Researcher: The starting design is a nanobody against a TusA family sulfurtransferase from the FCB group of bacteria.

Target: MEIKMTLDCKGLSCPMPMMKVAKAMKELNVGEVLEMFGTDPGTKTDLPNWCEKTGNQLIECTDLEGGITKMLIQKA

Nanobody: QVQLQESGGGLVQAGGSLRLSCAASGSTSSIGYMGWYRQAPGKEREQVAGIFEGDFTIYADSVKGRFTISRDNDTVYLQMNSLKPEDTAVYYCAADDLDSPPYYDEIGYWGQGTQVTVSS

This is the structural model for those sequences.
């Protein structure tokens, strides 16, 4: 699976990670994948919920070192 | 350009309720996010609640179950129930069109704020 865009949301607090994801998804075509790195715990709840509401697919949510979470979202 | 006008602030006793309104005017057709922030003296501004296009809502943990955000066209509301003295702050309306590049870390538009004071 090829990543089309990577967002750096480390250090950003709610709602900025979700706003940046929403903006990025408008630039992606169906099937393309967004990679996002963040440190906001709220985003781990918000992003799956946003995907459910919008029909986009959360493919991966992986906790990395240093409180960083990697998320992969596929444009529907 | 978008202009935001808040209303509904005031003084209320703990346990009481207030409803804030924010009307957007100008080039509003592309607004994809509206939200409420607050700032208490000596503290940084924090998001209280937000609503994205498609009725996706988010809340700060400190207000979940007590506050409800809703949007009707270009007006966003914040219903604040079970108010506590800790909720005392200036409340700001915010909006963003979500059409700018994803690299931007700033909210596009802000209101002037409305004071909410909760007495014990």
């Amino acid at each position: 699976m090829e990543i089309k865009m990577t967002l750096d949301c480390k250090g950003l607090s709610c709602p900025m990670p979700m706003m940046k994801v929403a903006k990025a998804m408008k630039e992606l075509n169906v099937g393309e994948v967004l990679e996002m790195f963040g440190t906001d715990p709220g985003t781990k709840t918000d992003l799956p919920n946003w995907c459910e509401k919008t029909g986009n697919q959360l493919i991966e949510c992986t906790d990395l070192e240093g409180g960083i979470t990697k998320m992969l979202i596929q444009k529907a | 350009q978008v202009q935001l006008q808040e209303s509904g602030g005031g003084l209320v006793q703990a346990g009481g309720s207030l409803r804030l309104s924010c009307a957007a005017s100008g080039s509003t057709s592309s607004i994809g996010y509206m939200g409420w922030y607050r700032q208490a003296p000596g503290k940084e501004r924090e998001q209280v609640a937000g609503i994205f296009e498609g009725d996706f809502t988010i809340y700060a943990d400190s207000v979940k179950g007590r506050f409800t955000i809703s949007r009707d066209n270009d007006t966003v509301y914040l219903q604040m129930n079970s108010l506590k003295p800790e909720d005392t702050a200036v409340y700001y309306c915010a909006a963003d069109d979500l059409d700018s590049p994803p690299y931007y870390d700033e909210i596009g538009y802000w209101g002037q704020g409305t004071q909410v004071t909760v007495s014990s």

How does it sit?

Modeller: The structures and binding changes here are all computed, and none is an observation. Numbering is sequential along each chain, not by an antibody scheme. The binder's Tyr33, Phe52, Leu98 and Ile107 gather around target Met19, while framework Tyr37 and Gln47 meet target Pro15. Acidic residues in CDR2 and CDR3 pair with the target's helical Lys20, Lys23 and Lys26. This design is our initial template.

Researcher: In CDR2, Phe56 rests against target Asp46, Asn49 and Trp50. What does F56L do?

Modeller: It is predicted to destabilize the complex. Leucine keeps target Trp50 and reaches Lys53 but leaves Asp46 and Asn49. A flat ring probably covers this helical surface better.

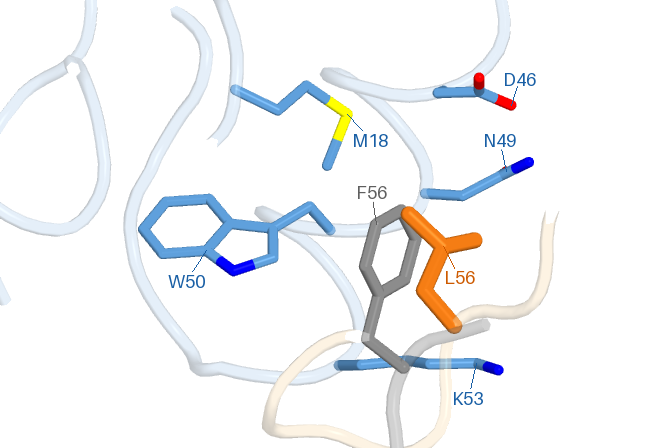
F56L with target Asp46, Asn49, Trp50 and Lys53; close-ups show the old side chain gray, the new one orange and target residues blue. Dashes in these pictures mark polar contacts in a single prediction; the text follows the consensus of the predictions, so the two can differ.

Researcher: CDR3's Pro102 lies against target Leu7, Lys23, Ala24 and Glu27, with a backbone hydrogen bond to Lys20. What about P102K?

Modeller: The prediction is a less stable complex. Lysine only grazes target Lys23 and Glu27, and binder Ser100 loses its hydrogen bond. Binder Tyr103 picks up contacts, but the loop may need proline's rigidity.

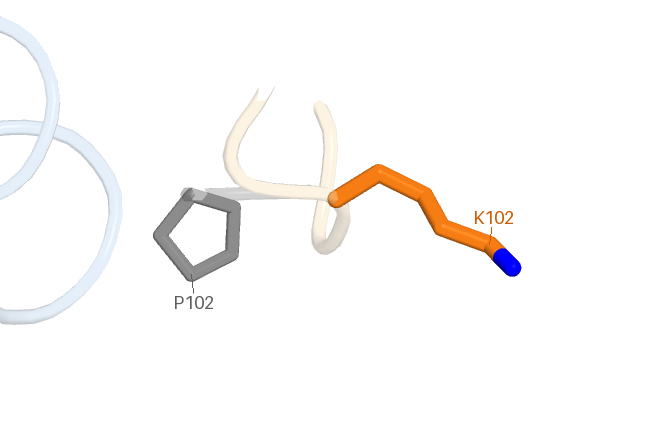
P102K, with the old binder laid onto the new pose.

Researcher: And F52D, replacing the CDR2 ring that covers target Met18 and Met19?

Modeller: Strong destabilization is predicted. No reliable pose emerges, so the new contacts are uncertain, but burying a charge against methionines would likely be costly.

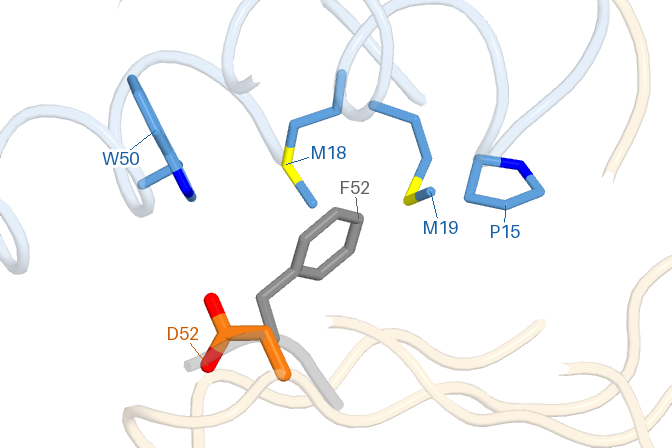
F52D with target Pro15, Met18, Met19 and Trp50.

Researcher: Tyr104 in CDR3 just brushes target Met16, Lys20 and Lys23. How does Y104R fare?

Modeller: It is predicted to stabilize the complex, and this variant becomes the template. Arginine also makes little contact, while binder Pro102 trades packing on target Glu27 for Lys20. The loop may settle differently, though the contacts offer no clear explanation.

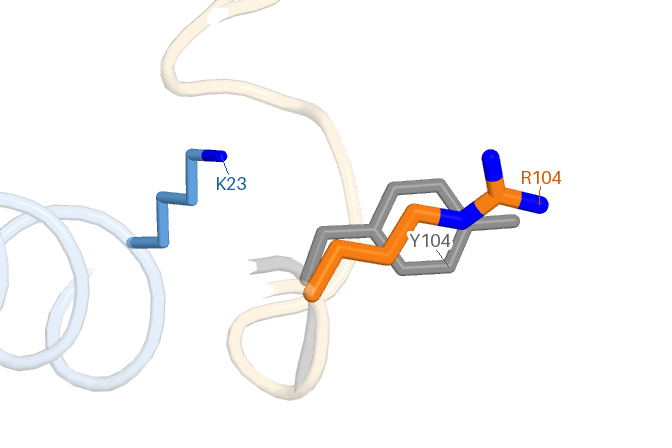
Y104R with target Lys23.

Researcher: Its neighbour Asp105 touches target Leu12 and forms a salt bridge with Lys20. What happens with D105H?

Modeller: This substitution is expected to destabilize the complex. Histidine gives up both interactions and merely skims target Met16. The missing negative charge beside Lys20 is the likely cause.

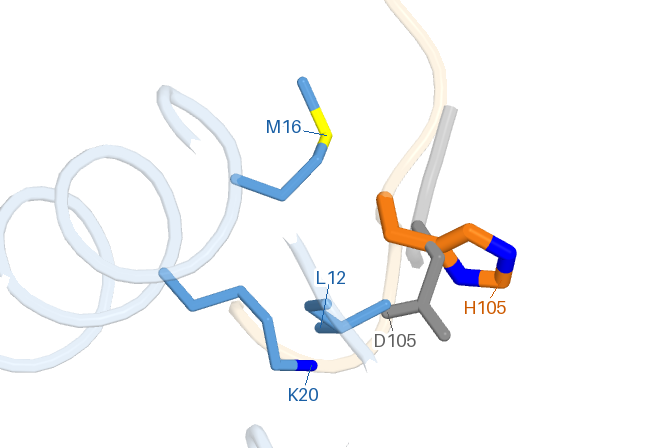
D105H with target Leu12, Met16 and Lys20.

Researcher: In this template, Phe52 contacts target Met18, Met19 and Ala22. What of F52H?

Modeller: The modelled complex is greatly destabilized. Histidine retains only target Met18, and binder Glu53 loses its salt bridge to target Lys26. Together with aspartate, this suggests the site wants a large nonpolar side chain.

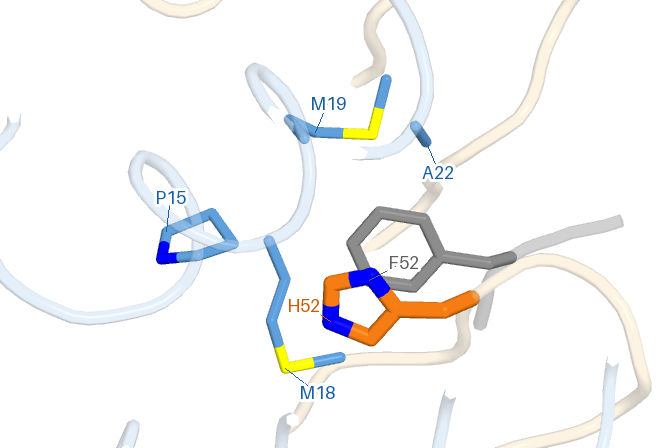
F52H with target Pro15, Met18, Met19 and Ala22.

Researcher: CDR3's Asp97 hardly touches target Lys23. Does D97S matter?

Modeller: It does, with destabilization predicted. Serine sits loosely near target Lys26, which gains a backbone hydrogen bond from binder Leu98 but loses its salt bridge with binder Asp99. Asp97 may help position the loop.

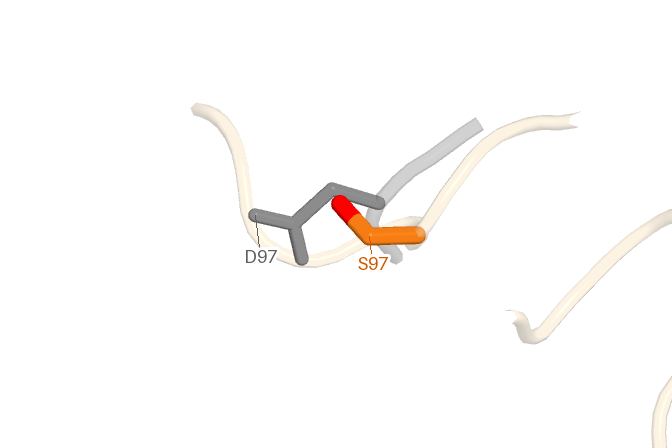
The binder's D97S substitution.

Researcher: Next door, Asp96 lies on target Met19 and pairs with Lys23. What does D96R give?

Modeller: A large predicted loss of stability. Arginine contacts target Met16 and Met19, the salt bridge disappears, and binder Tyr37, Gln47 and Ile58 come off target Pro15. A long cation near the target's lysines probably shifts the whole fit.

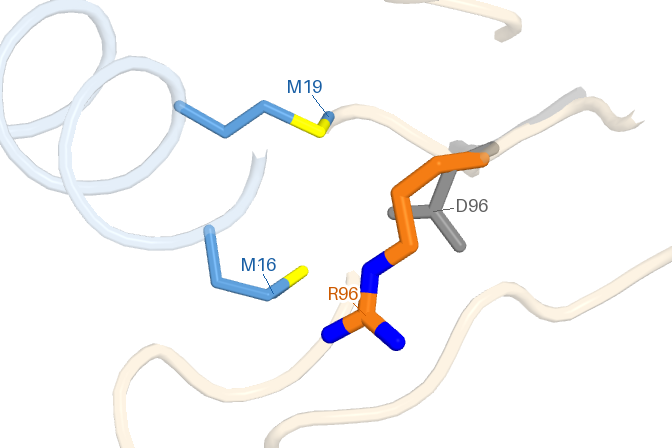
D96R with target Met16 and Met19, the old binder laid onto the new pose.

Researcher: Back at Phe56, on target Asp46, Asn49 and Trp50, how about F56V?

Modeller: Valine is predicted to destabilize the complex severely. Like leucine, it reaches only target Trp50 and Lys53, and the binder's Asp99 salt bridge also goes. The smaller side chain presumably replaces even less of the ring's surface.

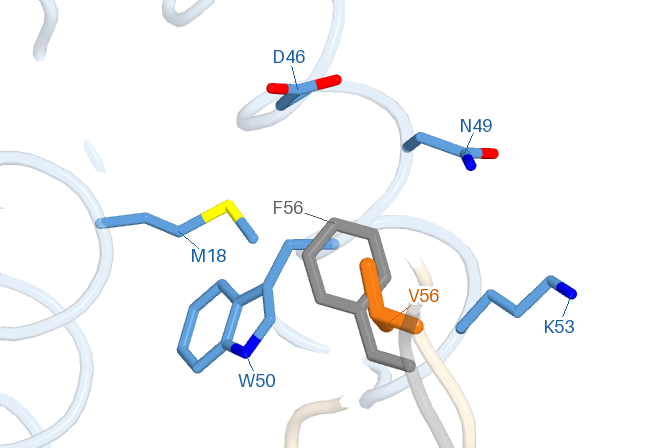
F56V with target Met18, Asp46, Asn49, Trp50 and Lys53.

Researcher: D97E lengthens the aspartate that grazes target Lys23 while keeping its charge. What follows?

Modeller: Predicted stability falls. Residues 97 and 98 of the binder make backbone hydrogen bonds to target Lys26, but binder Glu53 and Asp99 lose their salt bridges to it. Since serine also disturbs this pairing, aspartate's geometry seems to matter beyond its charge.

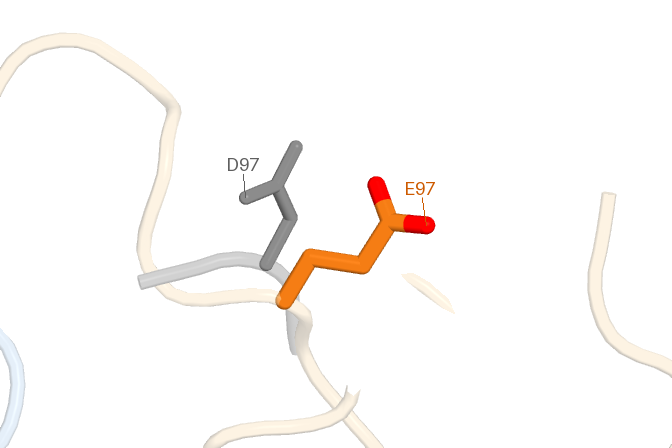
The binder's D97E substitution.

Researcher: Ile107 in CDR3 now leans on target Met16 and Met19. What about I107Y?

Modeller: The model predicts marked destabilization. Tyrosine contacts the same methionines, so the contacts alone do not explain it. The ring may be too bulky here.

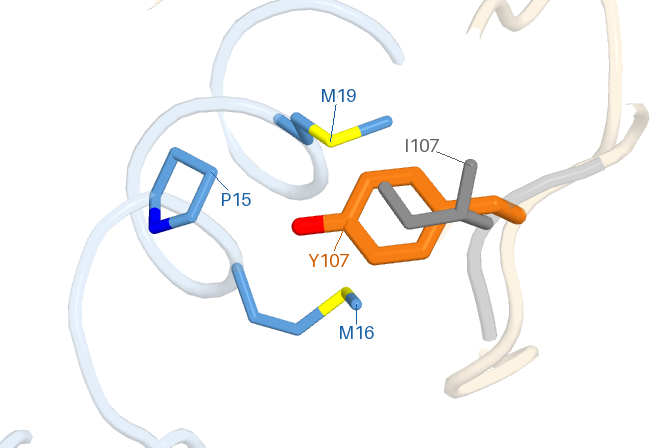
I107Y with target Pro15, Met16 and Met19.

Researcher: And S100G, at the CDR3 serine that hydrogen-bonds to target Lys23?

Modeller: That variant is computed to destabilize the complex. Glycine makes only glancing contact with target Lys23 and Glu27. Losing the hydrogen bond and loosening the loop could both contribute.

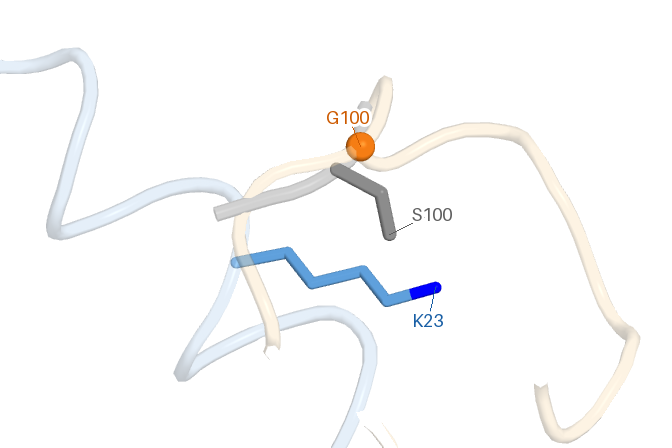
S100G with target Lys23.

Researcher: Returning to Ile107, against target Met16 and Met19, what does I107P do?

Modeller: Proline is predicted to stabilize the complex and joins Arg104 in the template. It scarcely touches the methionines, but binder Arg104 gains a backbone hydrogen bond to target Lys20. Given the tyrosine result, a compact residue that shapes the loop may be worth more than direct packing.

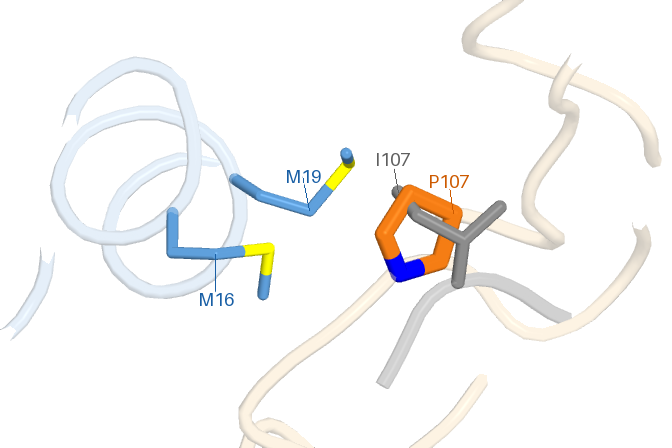
I107P with target Met16 and Met19.

Researcher: Pro102 now nestles against target Leu7, Lys20, Lys23 and Ala24. How does P102V compare?

Modeller: The complex is destabilized in the prediction. Valine keeps target Lys20, with a backbone hydrogen bond, and Lys23, but leaves Leu7 and Ala24. Binder Asp99 loses its salt bridge too, again suggesting that proline organizes the loop.

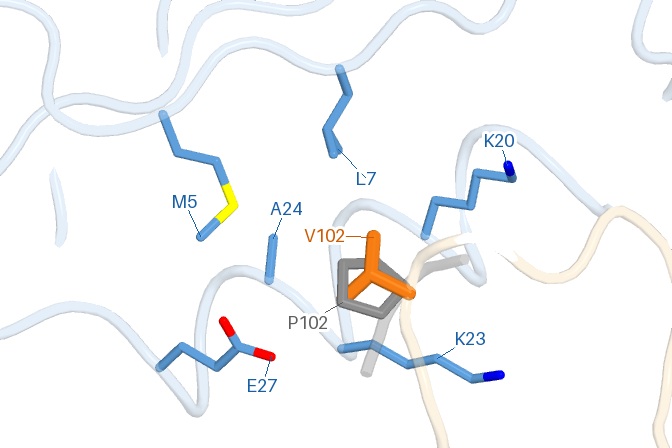
P102V with target Met5, Leu7, Lys20, Lys23, Ala24 and Glu27.

Researcher: Thr57 in CDR2 has no lasting contact with the target. What comes of T57I?

Modeller: Stabilization is predicted, so Ile57 enters the template. It makes no steady contact either. Target Pro15 gains binder Phe52 as a partner and loses Tyr37 and Ile58. Any benefit is presumably indirect, perhaps through the seating of CDR2.

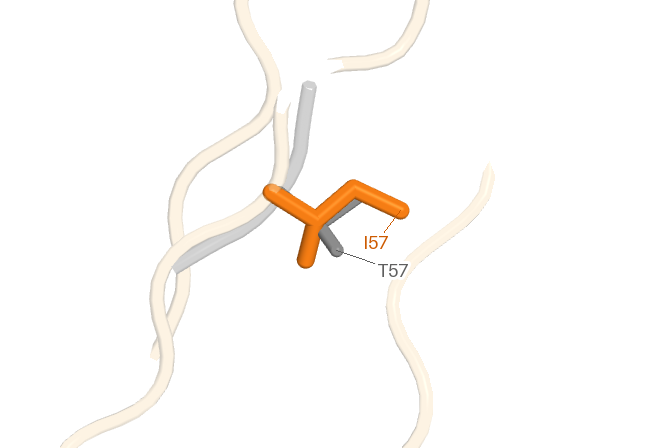
The binder's T57I substitution.

Researcher: What about P102Y, at the proline lying on target Leu7, Lys20, Lys23 and Ala24?

Modeller: Tyrosine is predicted to destabilize the complex. It extends to target Met5 and Glu27, but leaves Lys20, and binder Arg104 loses its backbone hydrogen bond there. Wider coverage apparently cannot replace proline's shape.

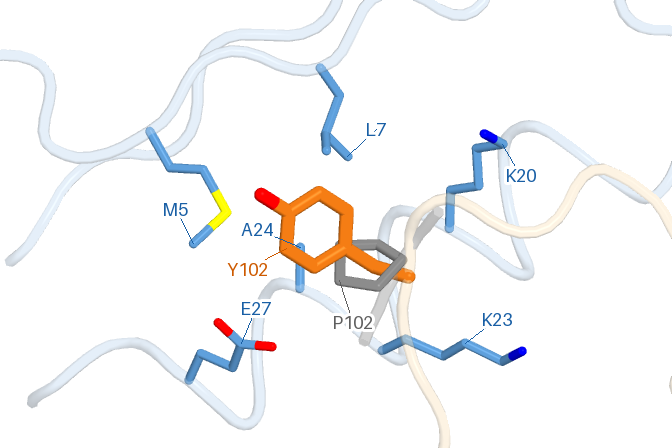
P102Y with target Met5, Leu7, Lys20, Lys23, Ala24 and Glu27.

Researcher: Which design comes out best overall?

Modeller: The one carrying T57I, Y104R and I107P. Its complex is predicted to be far more stable than the starting one, with a confidently modelled interface.

Final sequence: QVQLQESGGGLVQAGGSLRLSCAASGSTSSIGYMGWYRQAPGKEREQVAGIFEGDFIIYADSVKGRFTISRDNDTVYLQMNSLKPEDTAVYYCAADDLDSPPYRDEPGYWGQGTQVTVSS

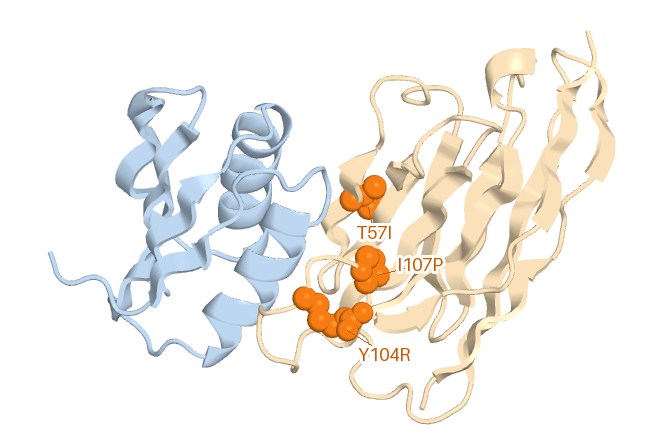
The whole final complex, with the target pale blue, the binder pale orange and side chains that differ from the start as orange spheres.

Researcher: So what does this target want from a binder?

Modeller: The predictions favor phenylalanine at binder position 52, over target Pro15, Met18 and Met19, and at 56, beside target Trp50. Around that hydrophobic core, they favor keeping the charge pairs: binder Asp96 with target Lys23, Asp105 with Lys20, and Glu53 and Asp99 with Lys26. Binder Ser100 adds a hydrogen bond, and Pro102 fits against target Leu7 and Ala24.

Positions with little direct contact count too, with Ile57, Asp97, Arg104 and Pro107 preferred in the binder. The predictions argue against polar residues at 52, smaller aliphatic ones at 56, removing the acids at 96 or 105, replacing Pro102, and a bulky ring at 107.